# Reading a nanobody interface with a GlcG/HbpS family protein

The target is a GlcG/HbpS family heme-binding protein from Neptunomonas, possibly one domain of it: MKQVTTKKAVLFLGCVLLSGLTFAKDLPTVEVLPIELAQKIAKAAYKNCVEQGATPSVSIVDQQGTLMYFQRGENAGPHSAKTSFRKAYTAATLKMPTSTFAAFVDMPKFSQLAKMGDDILLLTGGLPIINKSAVIGGIGISGAPSPELEEKCAADALASEFK

The starting binder is a 120-residue nanobody, numbered sequentially along its chain: QVQLVESGGGLVQAGGSLRLSCAASGSDVRFNAYGWYRQAPGKQREVVATSPREDLTDYADSVKGRFTISRDNDKNTVDLQMNNLKPEDTADYYCRALSFTYRSGLRSYWGQGTQVTVSS

Folding the sequences together gives this model.
Amino acid sequence: MKQVTTKKAVLFLGCVLLSGLTFAKDLPTVEVLPIELAQKIAKAAYKNCVEQGATPSVSIVDQQGTLMYFQRGENAGPHSAKTSFRKAYTAATLKMPTSTFAAFVDMPKFSQLAKMGDDILLLTGGLPIINKSAVIGGIGISGAPSPELEEKCAADALASEFK
Amino acid sequence: QVQLVESGGGLVQAGGSLRLSCAASGSDVRFNAYGWYRQAPGKQREVVATSPREDLTDYADSVKGRFTISRDNDKNTVDLQMNNLKPEDTADYYCRALSFTYRSGLRSYWGQGTQVTVSS
């Protein structure tokens, strides 16, 4: 006489218990800017400015405005480091070129954006880093002869990396 | 190159409504900010409404509560809904886009204008 019933019941119970473990939520995802791409963009932007006679500070931030990479020329002024970060932060978190503001400066609602925090800086030279339709970070440049050159250095670097 | 074409202007009686539309076209555009401006005869061009992002809008005091700027992603347009029109709203209306491409940077573009006449 063989009692195999207990062995079969254990197998059945084990299968039932394992099926109850899969209740993770479907949560949104975000694309992140890889550090190697951030470094590549910053180096290209710096080189573009060097070709125009400038050796600026260049900051790259992620989509939350957290610093990812920083590079400056030996003669870039000390104010340019913090300024380059603030431009990158502003572009990433407001999701627009920091130069956009000059065209709308006369509308009071937009002037209030400068009061949103210590890291907001509404000066030309900051660009969002955009992959397809998503802002994945920001770049900021300070310490070139003009803020328009700073924006161009960054824009040319981004053009070489994104279609 | 970004090109802007306005439409929807015309003659309307005071208290009436018009909807202006601006059709934008261009390749490689990463960011657009839009504005509607107007110029009455003998006056300087003035800002009417702006939208630097889809979720941000502002208006001149003279049109608040009467005018609404909006975007239509399906038509690639930016519109100005003008309600409760007054004779002092008579002007040429111009669409402006600040369009950003990595190649050209941020550039300002203007439409040719559309005339709005509000009769008393």
């Amino acid at each position: 006489m063989k009692q195999v019933t207990t062995k079969k019941a254990v197998l059945f119970l084990g299968c039932v218990l394992l099926s109850g473990l899969t209740f993770a939520k479907d949560l949104p995802t975000v694309e992140v800017l890889p550090i190697e791409l951030a470094q590549k963009i910053a180096k290209a932007a710096y080189k573009n400015c060097v070709e125009q006679g400038a050796t600026p500070s260049v900051s790259i931030v992620d989509q939350q405005g957290t610093l990812m990479y920083f590079q400056r020329g030996e003669n870039a002024g000390p104010h340019s480091a913090k300024t380059s970060f603030r431009k990158a932060y502003t572009a990433a978190t407001l999701k627009m070129p920091t130069s956009t503001f000059a065209a709308f400066v006369d509308m009071p609602k937009f002037s209030q954006l400068a009061k949103m925090g210590d890291d907001i800086l509404l000066l030309t030279g900051g660009l969002p880093i955009i992959n397809k339709s998503a802002v994945i970070g920001g770049i900021g440049i300070s310490g070139a002869p003009s803020p328009e050159l700073e924006e161009k250095c960054a824009a040319d670097a981004l053009a070489s990396e994104f279609k | 190159q970004v090109q802007l074409v306005e439409s929807g202007g015309g003659l309307v009686q005071a208290g009436g409504s018009l909807r202006l539309s601006c059709a934008a076209s261009g390749s490689d555009v990463r960011f657009n900010a839009y504005g509607w401006y107007r110029q009455a005869p003998g006056k300087q061009r003035e800002v009417v409404a702006t939208s630097p992002r889809e979720d941000l809008t502002d208006y001149a005091d003279s049109v608040k509560g009467r005018f609404t700027i909006s975007r239509d992603n399906d038509k690639n347009t930016v519109d100005l809904q003008m309600n409760n029109l007054k004779p002092e709203d008579t002007a040429d209306y111009y669409c402006r886009a600040l369009s950003f491409t990595y190649r050209s940077g941020l550039r300002s573009y203007w439409g040719q204008g559309t005339q709005v006449t509000v009769s008393s």

The site combines helices, a strand and loops. At the start, the binder's CDR1 and CDR2 gather around target Met96, Phe104 and Phe110, while CDR3 reaches toward target Leu127, Ile130 and Phe162. All structures and binding outcomes here are computed predictions, with no assay behind them.

Each mutant is built on the best design so far and compared with it.

## F31Y + Y59R

What happens when one tyrosine is added and another becomes arginine?

Result: The modelled interaction gets stronger, and both mutations carry forward. Binder position 31 loses its packing on target Met96, Pro97 and Thr100, while Arg59 only grazes target Met107 and Pro108. Neither explains the gain, though a new hydrogen bond from binder Tyr102 to the target's Pro128 backbone may contribute.

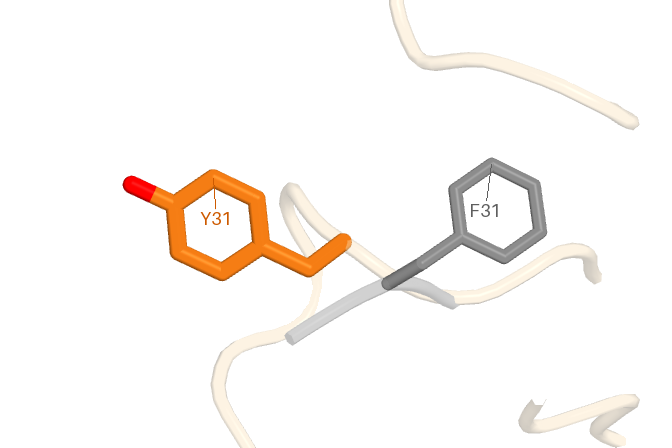
F31Y, with the old binder overlaid on the new pose: old side chains are gray, new ones orange and target residues blue, though none is close enough to appear here. The close-ups each come from a single predicted structure, whose polar contacts are dashed; only those that persist from model to model count as bonds in the text.

## D58N + Y102R

Can CDR2 give up a negative charge while CDR3 gains a positive one?

Result: Predicted binding is much weaker, and no reliable pose emerges. Binder Asp58 had touched target Met107, Lys109 and Phe110. Binder Tyr102 had hydrogen-bonded to the target backbone at Pro128 and Ile130 and packed against Ala155, Leu158, Ala159 and Phe162. Arginine probably suits that nonpolar patch poorly.

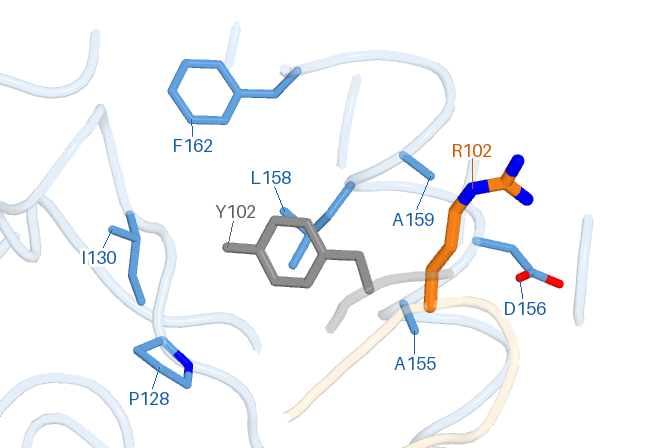
Y102R beside target Pro128, Ile130, Leu158 and Phe162.

## D58F + F100L

How does adding a ring at 58 and removing one at 100 play out?

Result: The modelled interaction weakens sharply, leaving no trustworthy pose. Phenylalanine cannot offer binder Asp58's hydrogen bond to the target's Lys109 backbone. Leucine lacks the flat face that binder Phe100 laid against target Pro97, Leu127 and Glu151. Either loss could matter.

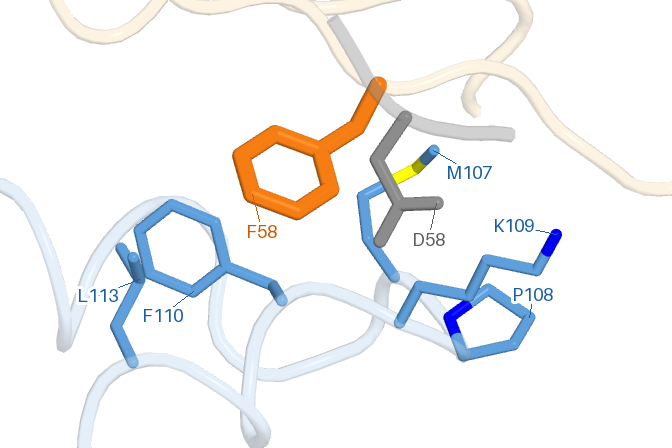
D58F near target Met107, Lys109 and Phe110.

## F100N + L106S

What if two hydrophobic CDR3 residues turn polar?

Result: The computed interaction is weaker. Binder Asn100 keeps target Pro97 and hydrogen-bonds to target Thr100, but loses Leu127 and Glu151. Binder Ser106 drops leucine's contact with target Ser99. The new bond apparently does not repay the lost packing.

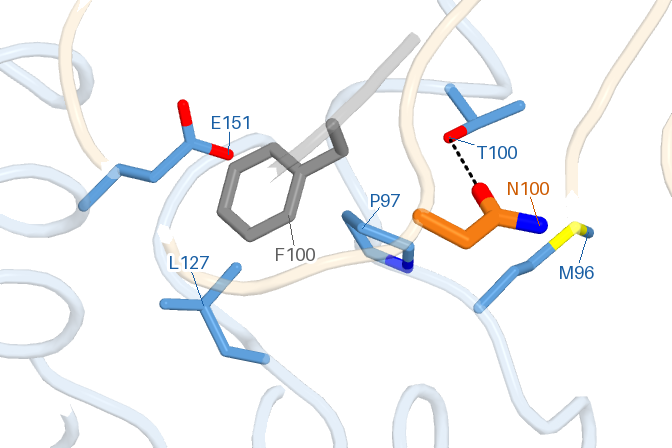
F100N among target Pro97, Thr100, Leu127 and Glu151.

## T57N + L98M

Does exchanging side chains of similar polarity make a difference?

Result: Predicted binding is essentially unchanged, and neither mutation is kept. Binder position 57 bonds to target Lys109 through its backbone, which asparagine preserves. Binder Met98 adds target Thr100 and Ala103 to leucine's Phe104 contact, without evident benefit.

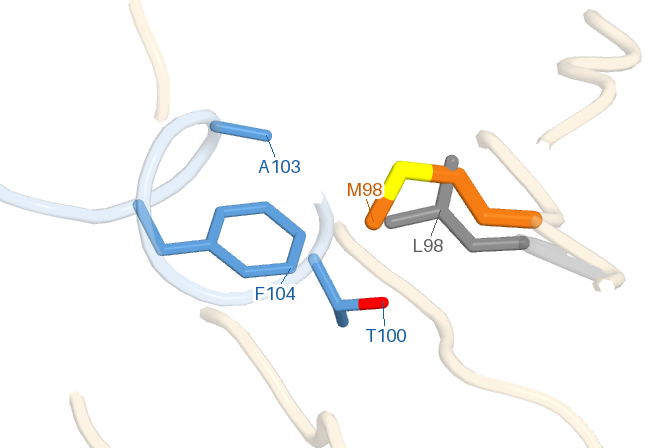
L98M beside target Thr100, Ala103 and Phe104.

## P52Q + Y102D

How do an amide at 52 and an acid at 102 fare?

Result: The model gives a far weaker interaction and no dependable pose. Binder Pro52 had packed against target Met96, Phe104 and Phe110, and Tyr102 against the patch around target Leu158. Both replacements bring polar groups to greasy surfaces, where shedding water is probably costly.

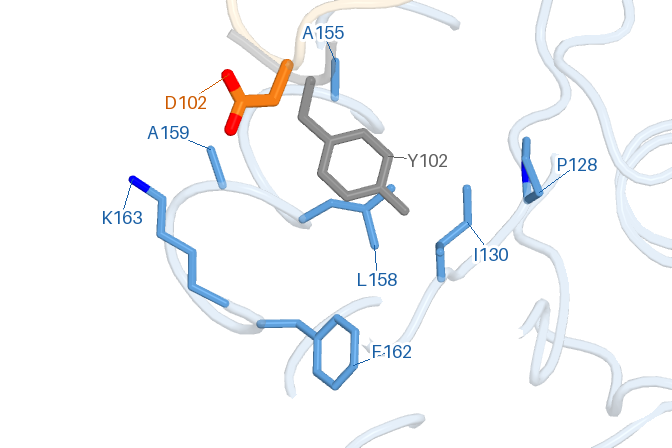
Y102D near target Ile130, Leu158 and Phe162.

## Y34N + F100Y

What follows from shrinking residue 34 and adding a hydroxyl at 100?

Result: The modelled interaction gets much weaker. Binder position 34 loses a marginal contact with target Phe104. Binder Tyr100 retains target Pro97 and Leu127 but loses Glu151, and binder Tyr102 loses its bond to target Pro128. The hydroxyl may unsettle CDR3, though Y34N could also disturb the fold.

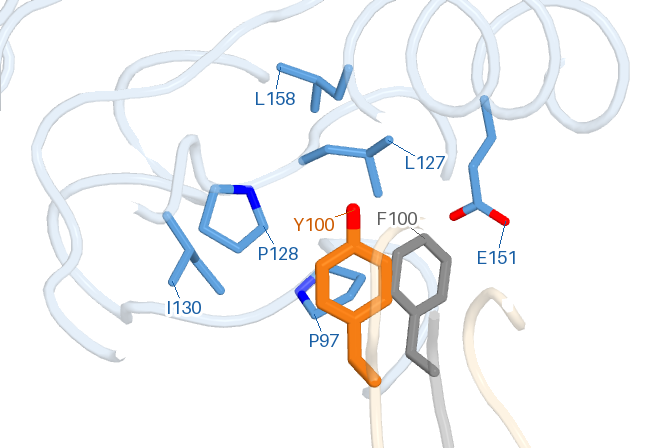
F100Y with target Pro97, Leu127 and Glu151.

## N32F + R53N

What do a CDR1 ring and a shorter CDR2 side chain do together?

Result: Predicted binding strengthens, and both mutations join the best design so far. Where Asn32 had no stable contact, binder Phe32 covers target Met96, Pro97 and Thr100, the surface Phe31 once occupied. Binder Asn53 keeps arginine's hydrogen bond to the target's Leu94 backbone but leaves Met96.

Elsewhere, binder Arg96 gains a bond to the target's Ala103 backbone, binder Leu56 moves from target Phe110 to Leu113, and CDR2's bonds to target Lys109 disappear. The new packing plausibly helps, but neither mutation is tested alone.

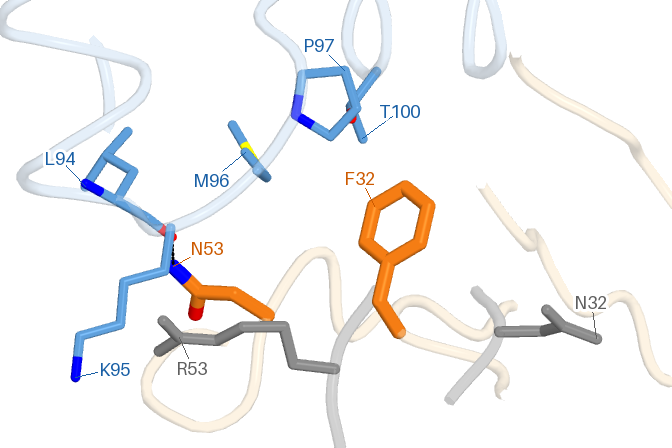
N32F and R53N near target Leu94, Met96, Pro97 and Thr100.

## P52T + F100R

Can threonine and arginine stand in for two rings?

Result: The computed interaction falls off steeply. The pose shifts, with binder Thr52 trading target Phe104 for Met96 and Phe101. Binder Arg100 leaves target Pro97 and Leu127 for Met96 and the Lys95 backbone, and binder Phe32 loses its packing. The new contacts seem a poor substitute.

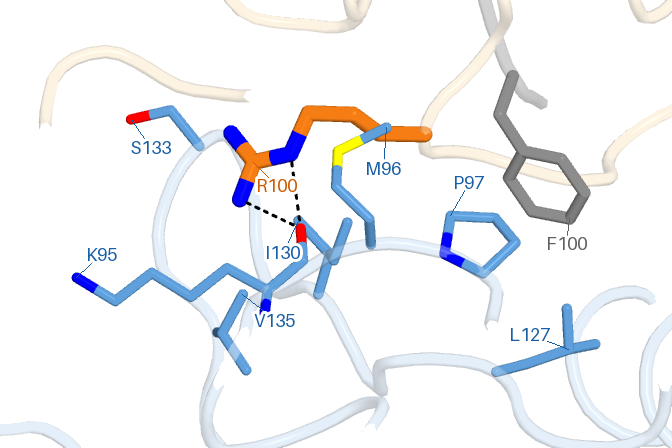
F100R near target Lys95, Met96, Pro97 and Leu127.

## R30G + Y102F

What happens without the side chain at 30 and the hydroxyl at 102?

Result: Modelled binding becomes far weaker. Binder Phe102 still packs around target Leu158 and Phe162 but lacks tyrosine's bonds to the Pro128 and Ile130 backbone, suggesting that the hydroxyl matters. Binder Arg30 only brushed target Ser133, although glycine could also loosen CDR1.

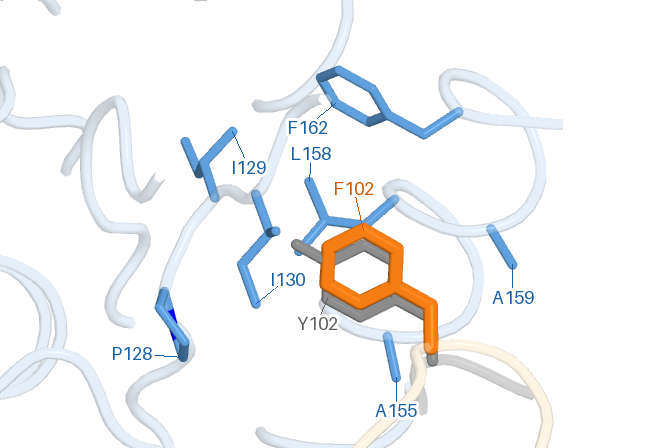
Y102F beside target Pro128, Ile130, Leu158 and Phe162.

## R96D + Y102P

How does CDR3 respond to a charge reversal and a proline?

Result: The predicted interaction weakens. Binder Asp96 loses the bond to target Ala103. Binder Pro102 keeps only target Ala155 and Ala159, with neither of tyrosine's hydrogen bonds. Binder Arg30 and Phe32 now reach target Ile130, perhaps cushioning the loss.

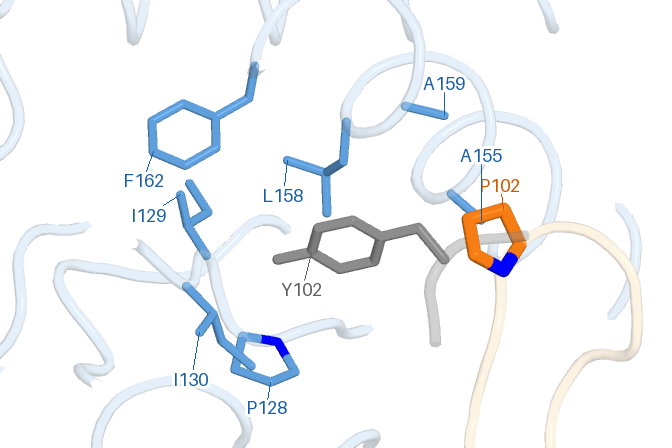
Y102P near target Ile130, Ala155 and Ala159.

## P52K + L98P

What if proline leaves CDR2 and appears in CDR3?

Result: A much weaker interaction is predicted, with no convincing pose. Binder Pro52 and Leu98 both rested on target Phe104. Lysine brings charge to that hydrophobic contact, while proline at 98 may distort the loop's backbone.

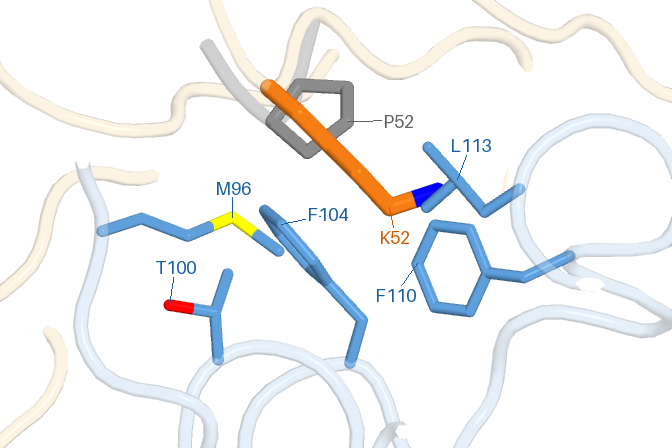
P52K, overlaid on the earlier design's pose, near target Met96, Phe104 and Phe110.

## R30K + F32D

How do lysine and aspartate behave in CDR1?

Result: The modelled interaction holds about steady, and the mutations are not adopted. Neither new residue makes a lasting contact, so binder Phe32's packing on target Met96, Pro97 and Thr100 is gone. Binder Tyr31 gains a bond to target Ser133, and binder Pro52 meets target Phe101. These may compensate; in any case, Phe32 looks dispensable here.

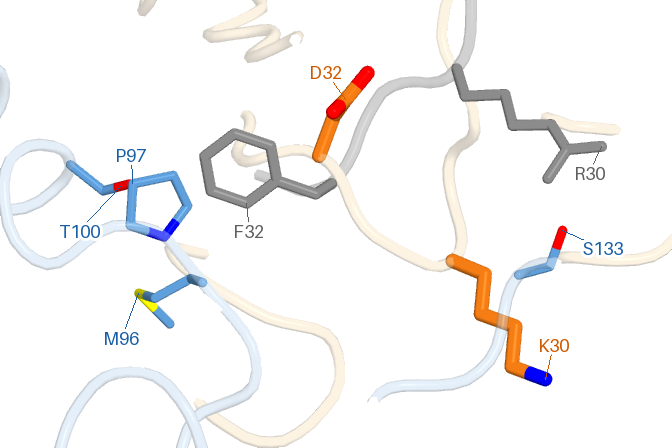
R30K and F32D with target Met96, Pro97, Thr100 and Ser133.

## F100Y + R103T

What does tyrosine at 100 do alongside threonine at 103?

Result: Computed binding gets weaker. Binder Tyr100 keeps target Pro97 and Leu127 and adds Glu151. Binder Thr103 merely skims target Ala159, whose backbone arginine had hydrogen-bonded, so the shorter reach may account for some of the decline.

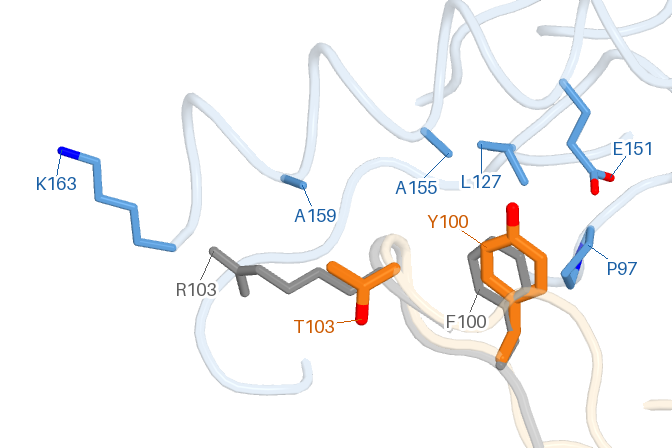
F100Y and R103T near target Pro97, Leu127, Glu151 and Ala159.

## L98M + F100Y

And what if tyrosine at 100 is paired with methionine at 98?

Result: The modelled interaction is far weaker. Binder Met98 still meets target Phe104, binder Tyr100 still meets target Pro97 and Leu127, and binder Tyr102 loses only target Ala155. These contacts do not explain so large a drop. L98M appeared in a neutral mutant earlier, which casts suspicion on F100Y.

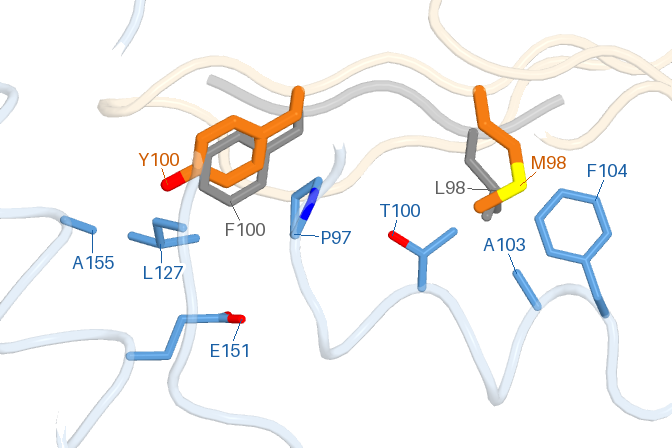
L98M and F100Y beside target Pro97, Phe104 and Leu127.

## D58V + F100M

Can two aliphatic side chains replace an acid and a ring?

Result: Predicted binding drops heavily, and the pose becomes uncertain. Binder Asp58 had touched target Met107, and binder Phe100 target Pro97 and Leu127. Both replacements are hydrophobic, so shape or loop conformation may matter more than greasiness alone.

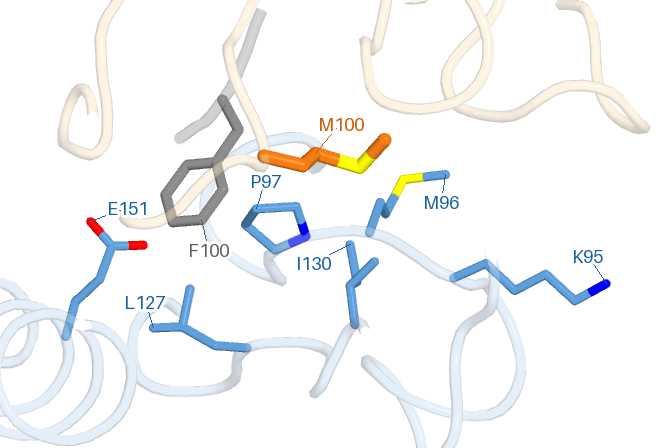
F100M near target Pro97, Leu127 and Glu151.

## R30T + L106T

What do threonines at 30 and 106 change?

Result: The computed interaction weakens greatly. Binder position 30 loses its faint touch on target Ser133, and binder Thr106 only grazes target Pro97 and Ser99, where leucine packed on Ser99. Such small contact changes leave the size of the loss unexplained.

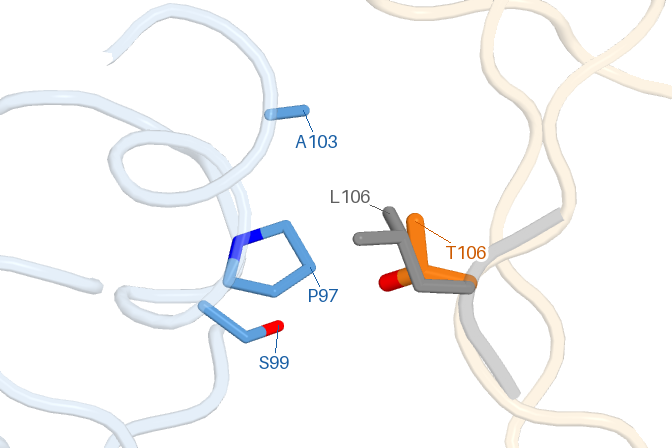
L106T beside target Pro97, Ser99 and Ala103.

## The final design

The best design overall carries F31Y + N32F + R53N + Y59R. Its predicted binding is much stronger than the starting nanobody's, with moderate confidence in the modelled interface.

Its sequence is: QVQLVESGGGLVQAGGSLRLSCAASGSDVRYFAYGWYRQAPGKQREVVATSPNEDLTDRADSVKGRFTISRDNDKNTVDLQMNNLKPEDTADYYCRALSFTYRSGLRSYWGQGTQVTVSS

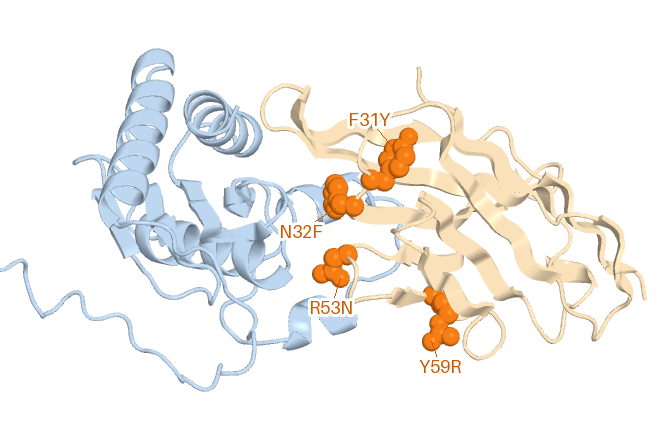
The final complex, with the target pale blue, the binder pale orange and side chains that differ from the start as orange spheres.

## What this target wants

Because mutations came in pairs, individual preferences are inferences. The predictions favor two aromatic anchors in the binder's CDR3. Phe100 lies on target Pro97 and Leu127, and every mutant replacing it fares worse, even with tyrosine. Tyr102 combines packing around target Leu158 and Phe162 with hydrogen bonds to the Pro128 and Ile130 backbone.

Around target Phe104, the predictions favor compact Pro52 and a hydrophobic residue such as Leu98 on the binder. They also support keeping binder Asp58 by target Met107 and Leu106 by target Ser99. Binder Asn53, Arg96 and Arg103 supply hydrogen bonds to the target backbone. CDR1 is more adaptable: Phe32 offers packing but can be replaced, and position 30 appears to prefer a long, basic side chain.

The changes to avoid are polar or charged replacements at binder positions 52 and 100, any replacement for Tyr102 that gives up its ring or hydroxyl, and proline at 98.